# Antibody mutations against sperm flagellar protein 1-like

The target is sperm flagellar protein 1-like from the obscura group, possibly a single domain of it.

Target sequence: MSRLTKLNDMEHLMLNHWLDTHDIKLDHHTRNQFRDALAIARVFEKIHPEVVDLHSYIPRTSVAMMIENWKIFNIRVLTKLNICISQTDMERLAVGAEGAIESLLYDLMVADYSLMMRFDSDKSFNHFDNVD

The binder is an antibody Fv, numbered sequentially along each chain.

Starting design: VH: QVQLVQSGAEVKKPGASVKVSCKAFGYTFTDYGMHWVRQAPGQGLEWVGWIVPLNALTRYAQKFQGRVTMTRDTSISTAYMELSRLRSDDTAVYYCARWVFFDIGPFLDYWGQGTMVTVSS VL: DIQMTQSPSSVSASVGDRVTIACQASQSIKSYVNWYQQRPGKAPQLLIYKASNLHSGVPSRFSGSGSGTDFTLTINSLQPEDFATYYCQQTENFRPTFGGGTKLEIK

Modelled complex:
């Protein structure tokens, strides 16, 4: 079964703030663009360029090919963040199922926090991990 | 009436730990976030971190990463901040503050009375 | 982290005066600035959120303005209870930072 379930009110408010601070619009028009994983890969690459290689993706217009991009994003990006999405989740994302992209973006927001929480004096001091 | 009531003043030696509590009254504890902010004597305000009581999600200021732990007990509407390996420059008043999210941005609307933590040899 | 530079560090003024306090962010924070008042020996209290929105119960002599990197708090017609320290806070990201504070003293 799908793991991309609806967000509660506080989670939505946190996500909306995070999206706004990164200049990400999520409305009916832009939601359609997020059916293809390349769109979310571009967003996350701006925040964490060390995690995303945009050269791995070709823009897709069919649901079947969008699912292929979601498979690439799952393997190359989400696994690094300890996030796993199922085949059912990828299908829901590719068809623009209600709540799917919001749930994934929230998980990415939480991962952004976790990446920042991993910084200590040694990691922050010794290497900029191509984030700054 | 919204009120945040903090535990009493603490005197600690360097290397010890302190755990400050913040009990919430007059609102649904899990509907809002909680920040911890400190103020050294004669100094300004410094953000320590926040917790979301609903799911225990936390974020800490970089200088406290590895030394601070924020927790909560939702059954008694209480947030906690524990700071370990105390140093003399950790001497400060520690405040809890309620974190409110609206479409028009987040802010800290109600503050606890503060807990003085003194670290001295 | 986003640094907030607050000026002046202190100001002397008389009851009835107009005072303006400035805060500058090290990068654009849109309008995600809050202002807090702290009276001696007391916890801070919220005055203004998102640059210009007055918190409930705050007198209308307080106002805020600005966007991007430059923000101001203005107090029109100072009252005796306004002598306090004022702090700006950025909330553009989930790592908020405060300005250094401005102590408003009676002349």
């Amino acid at each position: 079964m799908s793991r991309l379930t609806k967000l509660n009110d506080m989670e939505h408010l946190m996500l909306n703030h995070w999206l706004d601070t990164h200049d990400i619009k999520l409305d009916h028009h832009t939601r359609n663009q997020f059916r293809d994983a390349l769109a979310i890969a571009r967003v996350f690459e701006k925040i964490h360029p060390e995690v995303v290689d945009l050269h791995s993706y070709i823009p897709r217009t069919s649901v079947a090919m969008m699912i292929e991009n979601w498979k690439i994003f799952n393997i190359r990006v989400l696994t690094k963040l300890n996030i796993c999405i199922s085949q059912t989740d990828m299908e829901r994302l590719a068809v623009g199922a209600e709540g799917a992209i919001e749930s994934l973006l929230y998980d990415l927001m939480v991962a952004d926090y976790s990446l920042m929480m991993r910084f200590d004096s040694d990691k922050s001091f010794n290497h900029f991990d191509n984030v700054d | 009436q919204v009120q945040l009531v903090q535990s009493g003043a603490e005197v600690k030696k360097p290397g010890a730990s302190v755990k400050v509590s913040c009990k919430a009254f007059g609102y649904t504890f899990t509907d809002y976030g909680m920040h911890w902010v400190r103020q050294a004597p004669g100094q300004g305000l410094e953000w320590v971190g926040w917790i979301v009581p609903l799911n225990a999600l936390t974020r800490y200021a970089q200088k406290f990463q590895g030394r601070v732990t924020m927790t909560r007990d939702t059954s008694i509407s209480t947030a906690y901040m524990e700071l370990s390996r105390l140093r003399s420059d950790d001497t400060a008043v520690y405040y809890c503050a309620r974190w409110v999210f609206f479409d028009i941005g987040p802010f800290l609307d109600y503050w606890g009375q503060g807990t003085m933590v003194t670290v001295s040899s | 982290d986003i640094q907030m530079t607050q000026s002046p560090s202190s100001v002397s003024a008389s009851v009835g005066d107009r005072v303006t306090i400035a805060c500058q962010a090290s990068q654009s924070i849109k309008s995600y600035v809050n202002w807090y008042q702290q009276r001696p020996g007391k916890a801070p209290q919220l005055l203004i959120y998102k640059a210009s929105n007055l918190h409930s119960g705050v007198p209308s002599r307080f106002s805020g303005s600005g966007s991007g990197t430059d923000f101001t708090l203005t107090i029109n017609s100072l009252q005796p209870e306004d002598f306090a320290t004022y702090y700006c806070q950025q909330t553009e990201n989930f790592r908020p930072t405060f300005g250094g504070g401005t102590k408003l003293e009676i002349k």

The site is mostly helical. Target Met10, Leu13, Met14 and Tyr113 offer hydrophobic surface, while His17, Asp20, Thr21 and Asp23 form a polar, acidic stretch.

All structures, and all verdicts on whether binding rises, falls or holds, are computed rather than measured. Each trial is compared with the parent, the best design so far.

## Trial 1: light glutamate 92 to histidine

Q: With light His92, would you call the binder stronger or weaker?

A: Stronger, by prediction, and it becomes the parent. Both residues rest against target Thr21 and hydrogen-bond to His17 through their backbone. Heavy Leu54 now meets target Asn8, and light Tyr32 meets Thr21. Removing a negative charge near the acidic stretch may help.

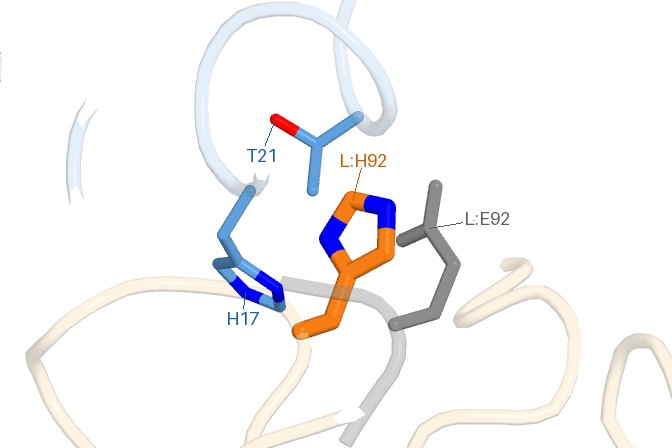
Light glutamate 92 (gray) to histidine (orange), with target His17 and Thr21 (blue). Throughout, dashed lines are the polar contacts of just the one model drawn; the text counts only contacts that most of the models share.

## Trial 2: light lysine 30 to arginine

Q: Does light Arg30 strengthen or weaken the complex?

A: It greatly weakens the modelled complex, so the parent stays. Lysine forms salt bridges with target Asp20 and Asp23 and hydrogen-bonds to the Asp20 backbone. Arginine keeps the charge, but the variant cannot be placed reliably, leaving its contacts unknown.

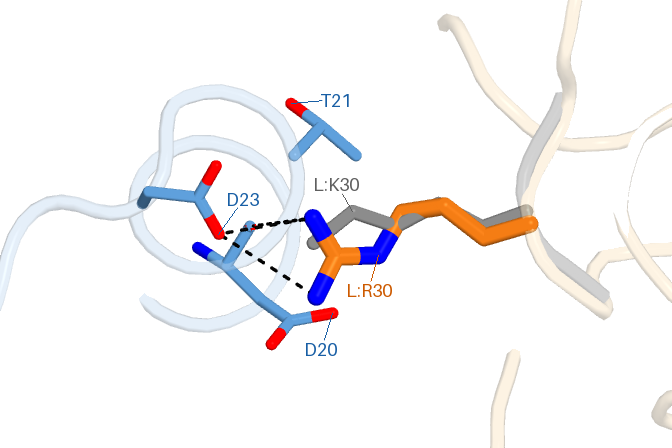
Light lysine 30 to arginine, with target Asp20, Thr21 and Asp23.

## Trial 3: light histidine 92 to tyrosine

Q: Is light Tyr92 likely to make the binder stickier?

A: No, predicted binding is about the same, and histidine stays. Tyrosine keeps the contacts with target His17 and Thr21, adding a hydrogen bond to the Thr21 backbone without evident benefit.

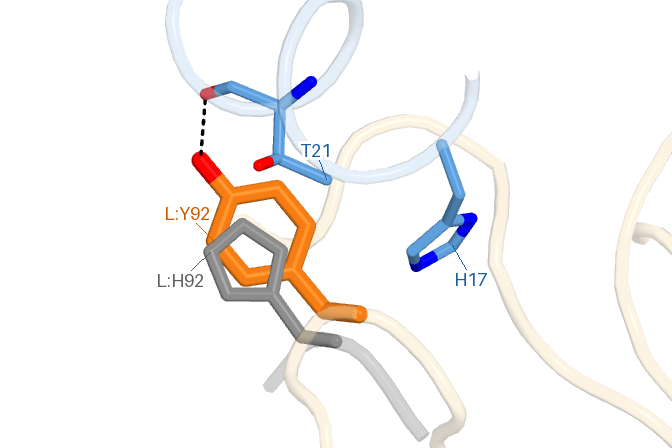
Light histidine 92 to tyrosine, with target His17 and Thr21.

## Trial 4: light threonine 97 to lysine

Q: Is light Lys97 worth trying?

A: Not for binding; little change is expected, and threonine stays. Neither residue touches the target consistently, so the added charge probably lacks a partner.

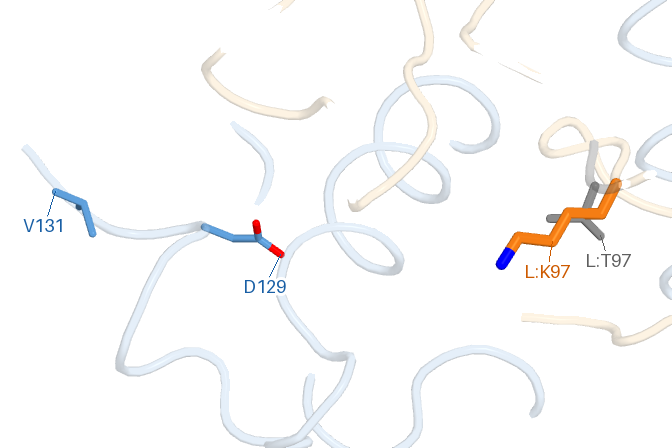
Light threonine 97 to lysine, with target Asp129 and Val131.

## Trial 5: heavy proline 106 to histidine

Q: Would heavy His106 be preferred for engaging the target?

A: Yes, this variant is predicted to bind better and becomes the parent. Both residues lie against target His17, while light Tyr32 loses its contact with Thr21. These contacts do not explain the gain.

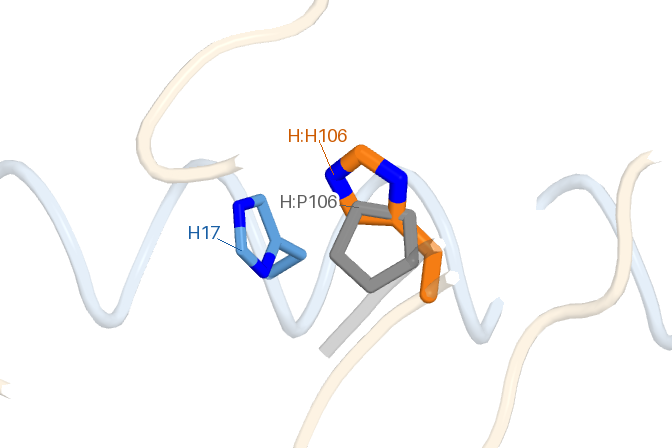
Heavy proline 106 to histidine, with target His17.

## Trial 6: heavy histidine 106 to tyrosine

Q: Would you expect heavy Tyr106 to destabilise the complex?

A: No, computed stability is similar, and histidine stays. Either ring sits against target His17. Added contacts elsewhere (heavy Gln62 with target Ser121, heavy Phe101 with His17, light Tyr32 with Thr21) bring no clear advantage.

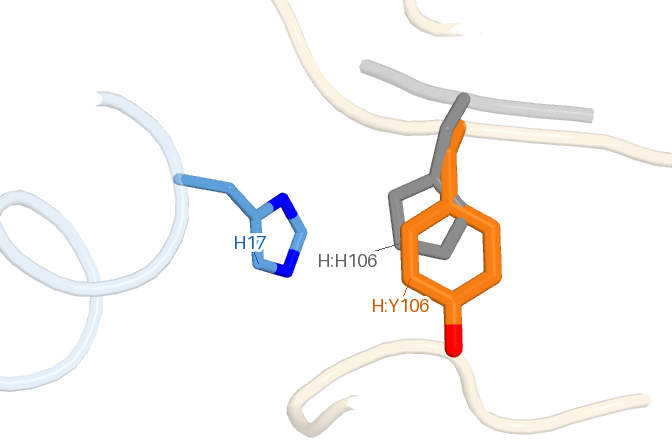
Heavy histidine 106 to tyrosine, with target His17.

## Trial 7: heavy glycine 33 to valine

Q: Would heavy Val33 give a stronger or weaker binder?

A: Weaker, by prediction, so glycine stays. Glycine grazes target Met10; valine grazes Met14 too, but heavy Phe101 loses its packing against Met10. The branched side chain may crowd a more useful contact.

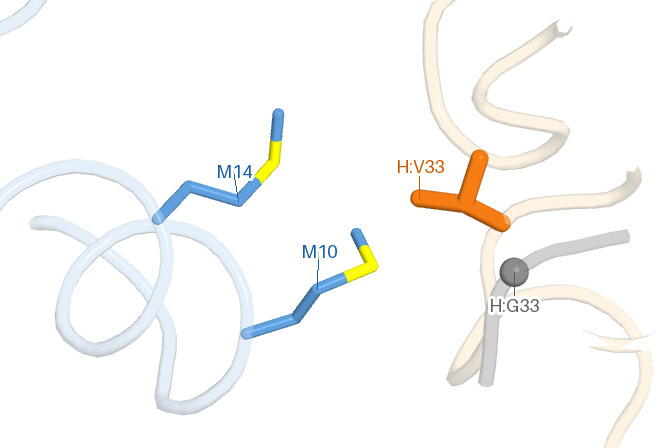
Heavy glycine 33 to valine, with target Met10 and Met14.

## Trial 8: heavy aspartate 103 to valine

Q: Does heavy Val103 strengthen or weaken the complex?

A: It is predicted to weaken it sharply, and aspartate stays. Aspartate only brushes target Leu13, yet the variant has no dependable pose. So faint a contact cannot explain the loss; perhaps aspartate supports its loop's shape.

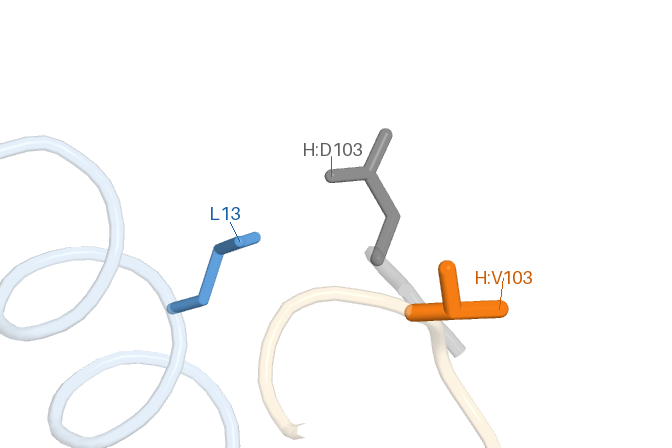
Heavy aspartate 103 to valine, laid onto the parent's pose, with target Leu13.

## Trial 9: heavy phenylalanine 101 to alanine, light tyrosine 32 to leucine

Q: Are heavy Ala101 and light Leu32 likely to make the binder stickier?

A: No, it is expected to be far less sticky, and neither is kept. Phenylalanine covers target Met10, Leu13 and Met14; tyrosine leans on His17 and hydrogen-bonds to Asp20. Without both rings, no trustworthy pose emerges, and their individual effects cannot be separated here.

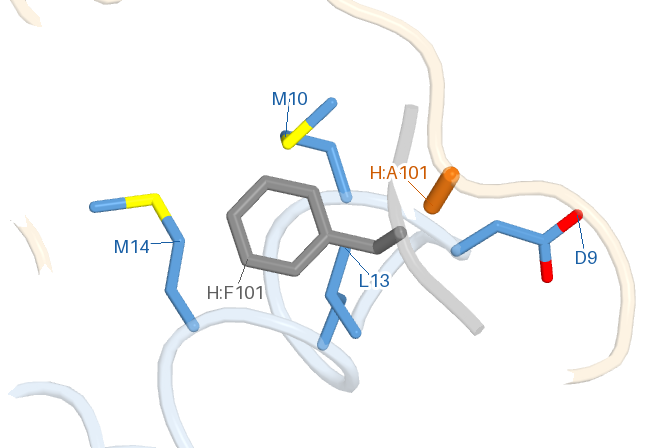
Heavy phenylalanine 101 to alanine, with target Asp9, Met10, Leu13 and Met14.

## Trial 10: heavy phenylalanine 101 to isoleucine

Q: Is heavy Ile101 worth it?

A: Probably not; binding is predicted to fall, so phenylalanine stays. Isoleucine still reaches target Met10, Leu13 and Met14, and light Tyr32 regains Thr21. A broad, flat ring may fit this hydrophobic patch better than a smaller, branched chain.

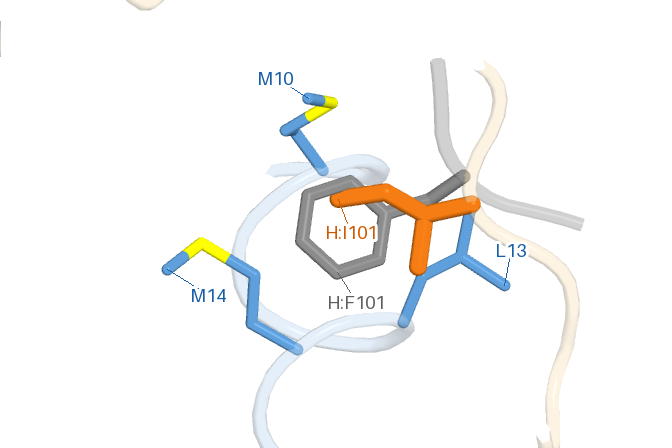
Heavy phenylalanine 101 to isoleucine, with target Met10, Leu13 and Met14.

## Trial 11: light lysine 30 to arginine

Q: With heavy His106 now present, would the light Arg30 variant be preferred?

A: No, the parent is predicted to bind better and stays. Arginine holds the salt bridge to target Asp23 but loses lysine's salt bridge and hydrogen bond to Asp20, while light Tyr32 gains Thr21. Lysine's compact tip may fit the paired aspartates better.

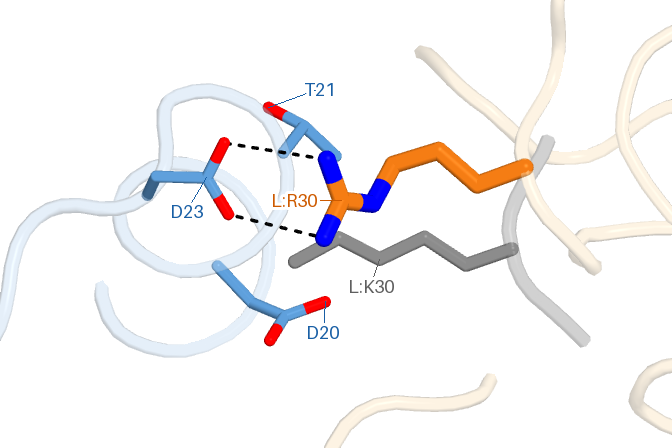
Light lysine 30 to arginine, with target Asp20, Thr21 and Asp23.

## Trial 12: heavy histidine 106 to aspartate, light phenylalanine 94 to methionine

Q: Would you expect heavy Asp106 with light Met94 to destabilise the complex?

A: No, modelled stability is comparable, and the parent stays. Aspartate only skims target His17, where histidine packs. Methionine keeps phenylalanine's contacts with target Met14, His17 and Tyr113, but loses Met109 and the backbone hydrogen bond to Tyr113. New packing, heavy Phe101 against His17 and light Tyr32 against Thr21, may compensate.

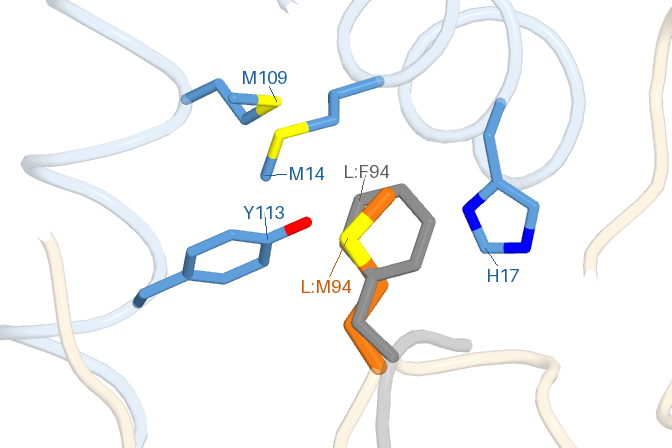
Light phenylalanine 94 to methionine, with target Met14, His17, Met109 and Tyr113.

## Trial 13: heavy leucine 54 to serine, heavy phenylalanine 102 to threonine

Q: With heavy Ser54 and Thr102, would you call the binder stronger or weaker?

A: Stronger, as computed, and both carry forward. Leucine packs against target Asn8, which serine hardly reaches; threonine, like phenylalanine, just brushes Leu13. Heavy Gln62 gains target Ser121. Small polar residues may suit these lightly engaged positions, though neither mutation can be credited alone.

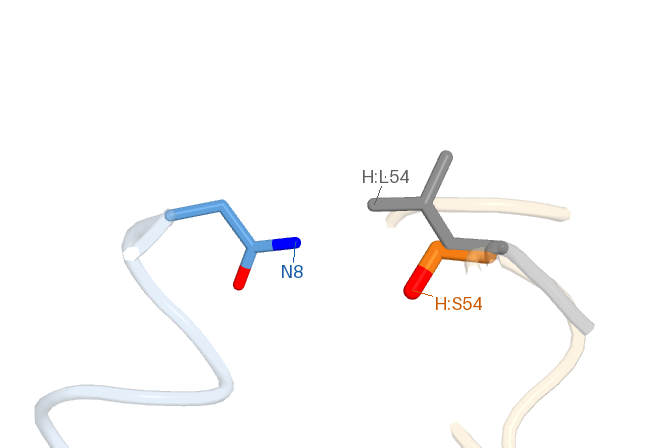
Heavy leucine 54 to serine, with target Asn8.

## Trial 14: heavy aspartate 31 to arginine, light tyrosine 32 to leucine

Q: Do heavy Arg31 and light Leu32 strengthen or weaken the complex?

A: They weaken it in the model, and neither is kept. Arginine, like aspartate, only grazes target Met10. Leucine retains His17 but lacks tyrosine's hydrogen bond to Asp20, and light Lys30 loses its salt bridge there. These losses may outweigh a new hydrogen bond from heavy Asn55 to target Tyr106, though neither mutation is tested alone.

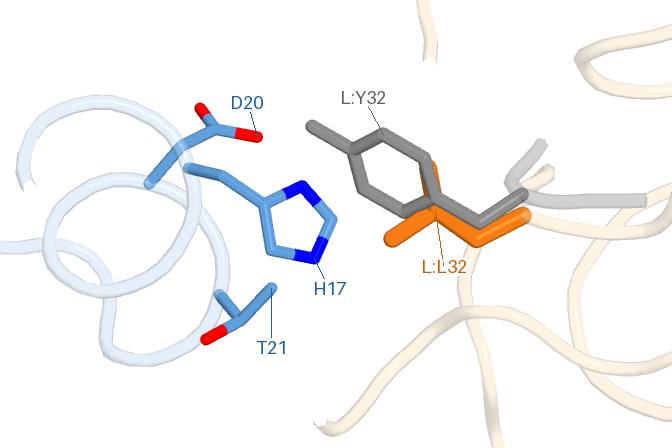
Light tyrosine 32 to leucine, with target His17, Asp20 and Thr21.

## What this target wants

The best design, from trial 13, carries light His92 and heavy Ser54, Thr102 and His106. It is predicted to bind far better than the start, with moderate confidence in its interface.

Final design: VH: QVQLVQSGAEVKKPGASVKVSCKAFGYTFTDYGMHWVRQAPGQGLEWVGWIVPSNALTRYAQKFQGRVTMTRDTSISTAYMELSRLRSDDTAVYYCARWVFTDIGHFLDYWGQGTMVTVSS VL: DIQMTQSPSSVSASVGDRVTIACQASQSIKSYVNWYQQRPGKAPQLLIYKASNLHSGVPSRFSGSGSGTDFTLTINSLQPEDFATYYCQQTHNFRPTFGGGTKLEIK

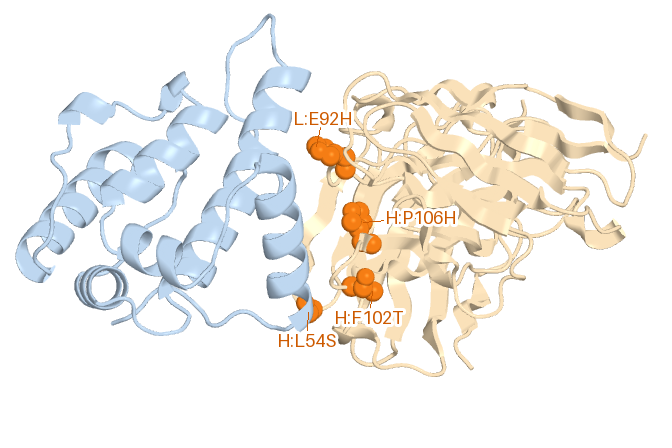
The final complex, with the target pale blue, the binder pale orange and mutated side chains as orange spheres.

The predictions favor an aromatic ring at heavy 101 over target Met10, Leu13 and Met14, and lysine at light 30 bridging target Asp20 and Asp23, probably aided by light Tyr32. Around target His17 and Thr21, histidine or tyrosine suits light 92 and heavy 106, although heavy Asp106 is tolerated together with a still hydrophobic light Met94. Small polar residues at heavy 54 and 102 are favored as a pair.

The predictions argue against valine at heavy 33 or 103, a smaller side chain at heavy 101, and mutations that loosen the hold on target Asp20, even when they preserve charge.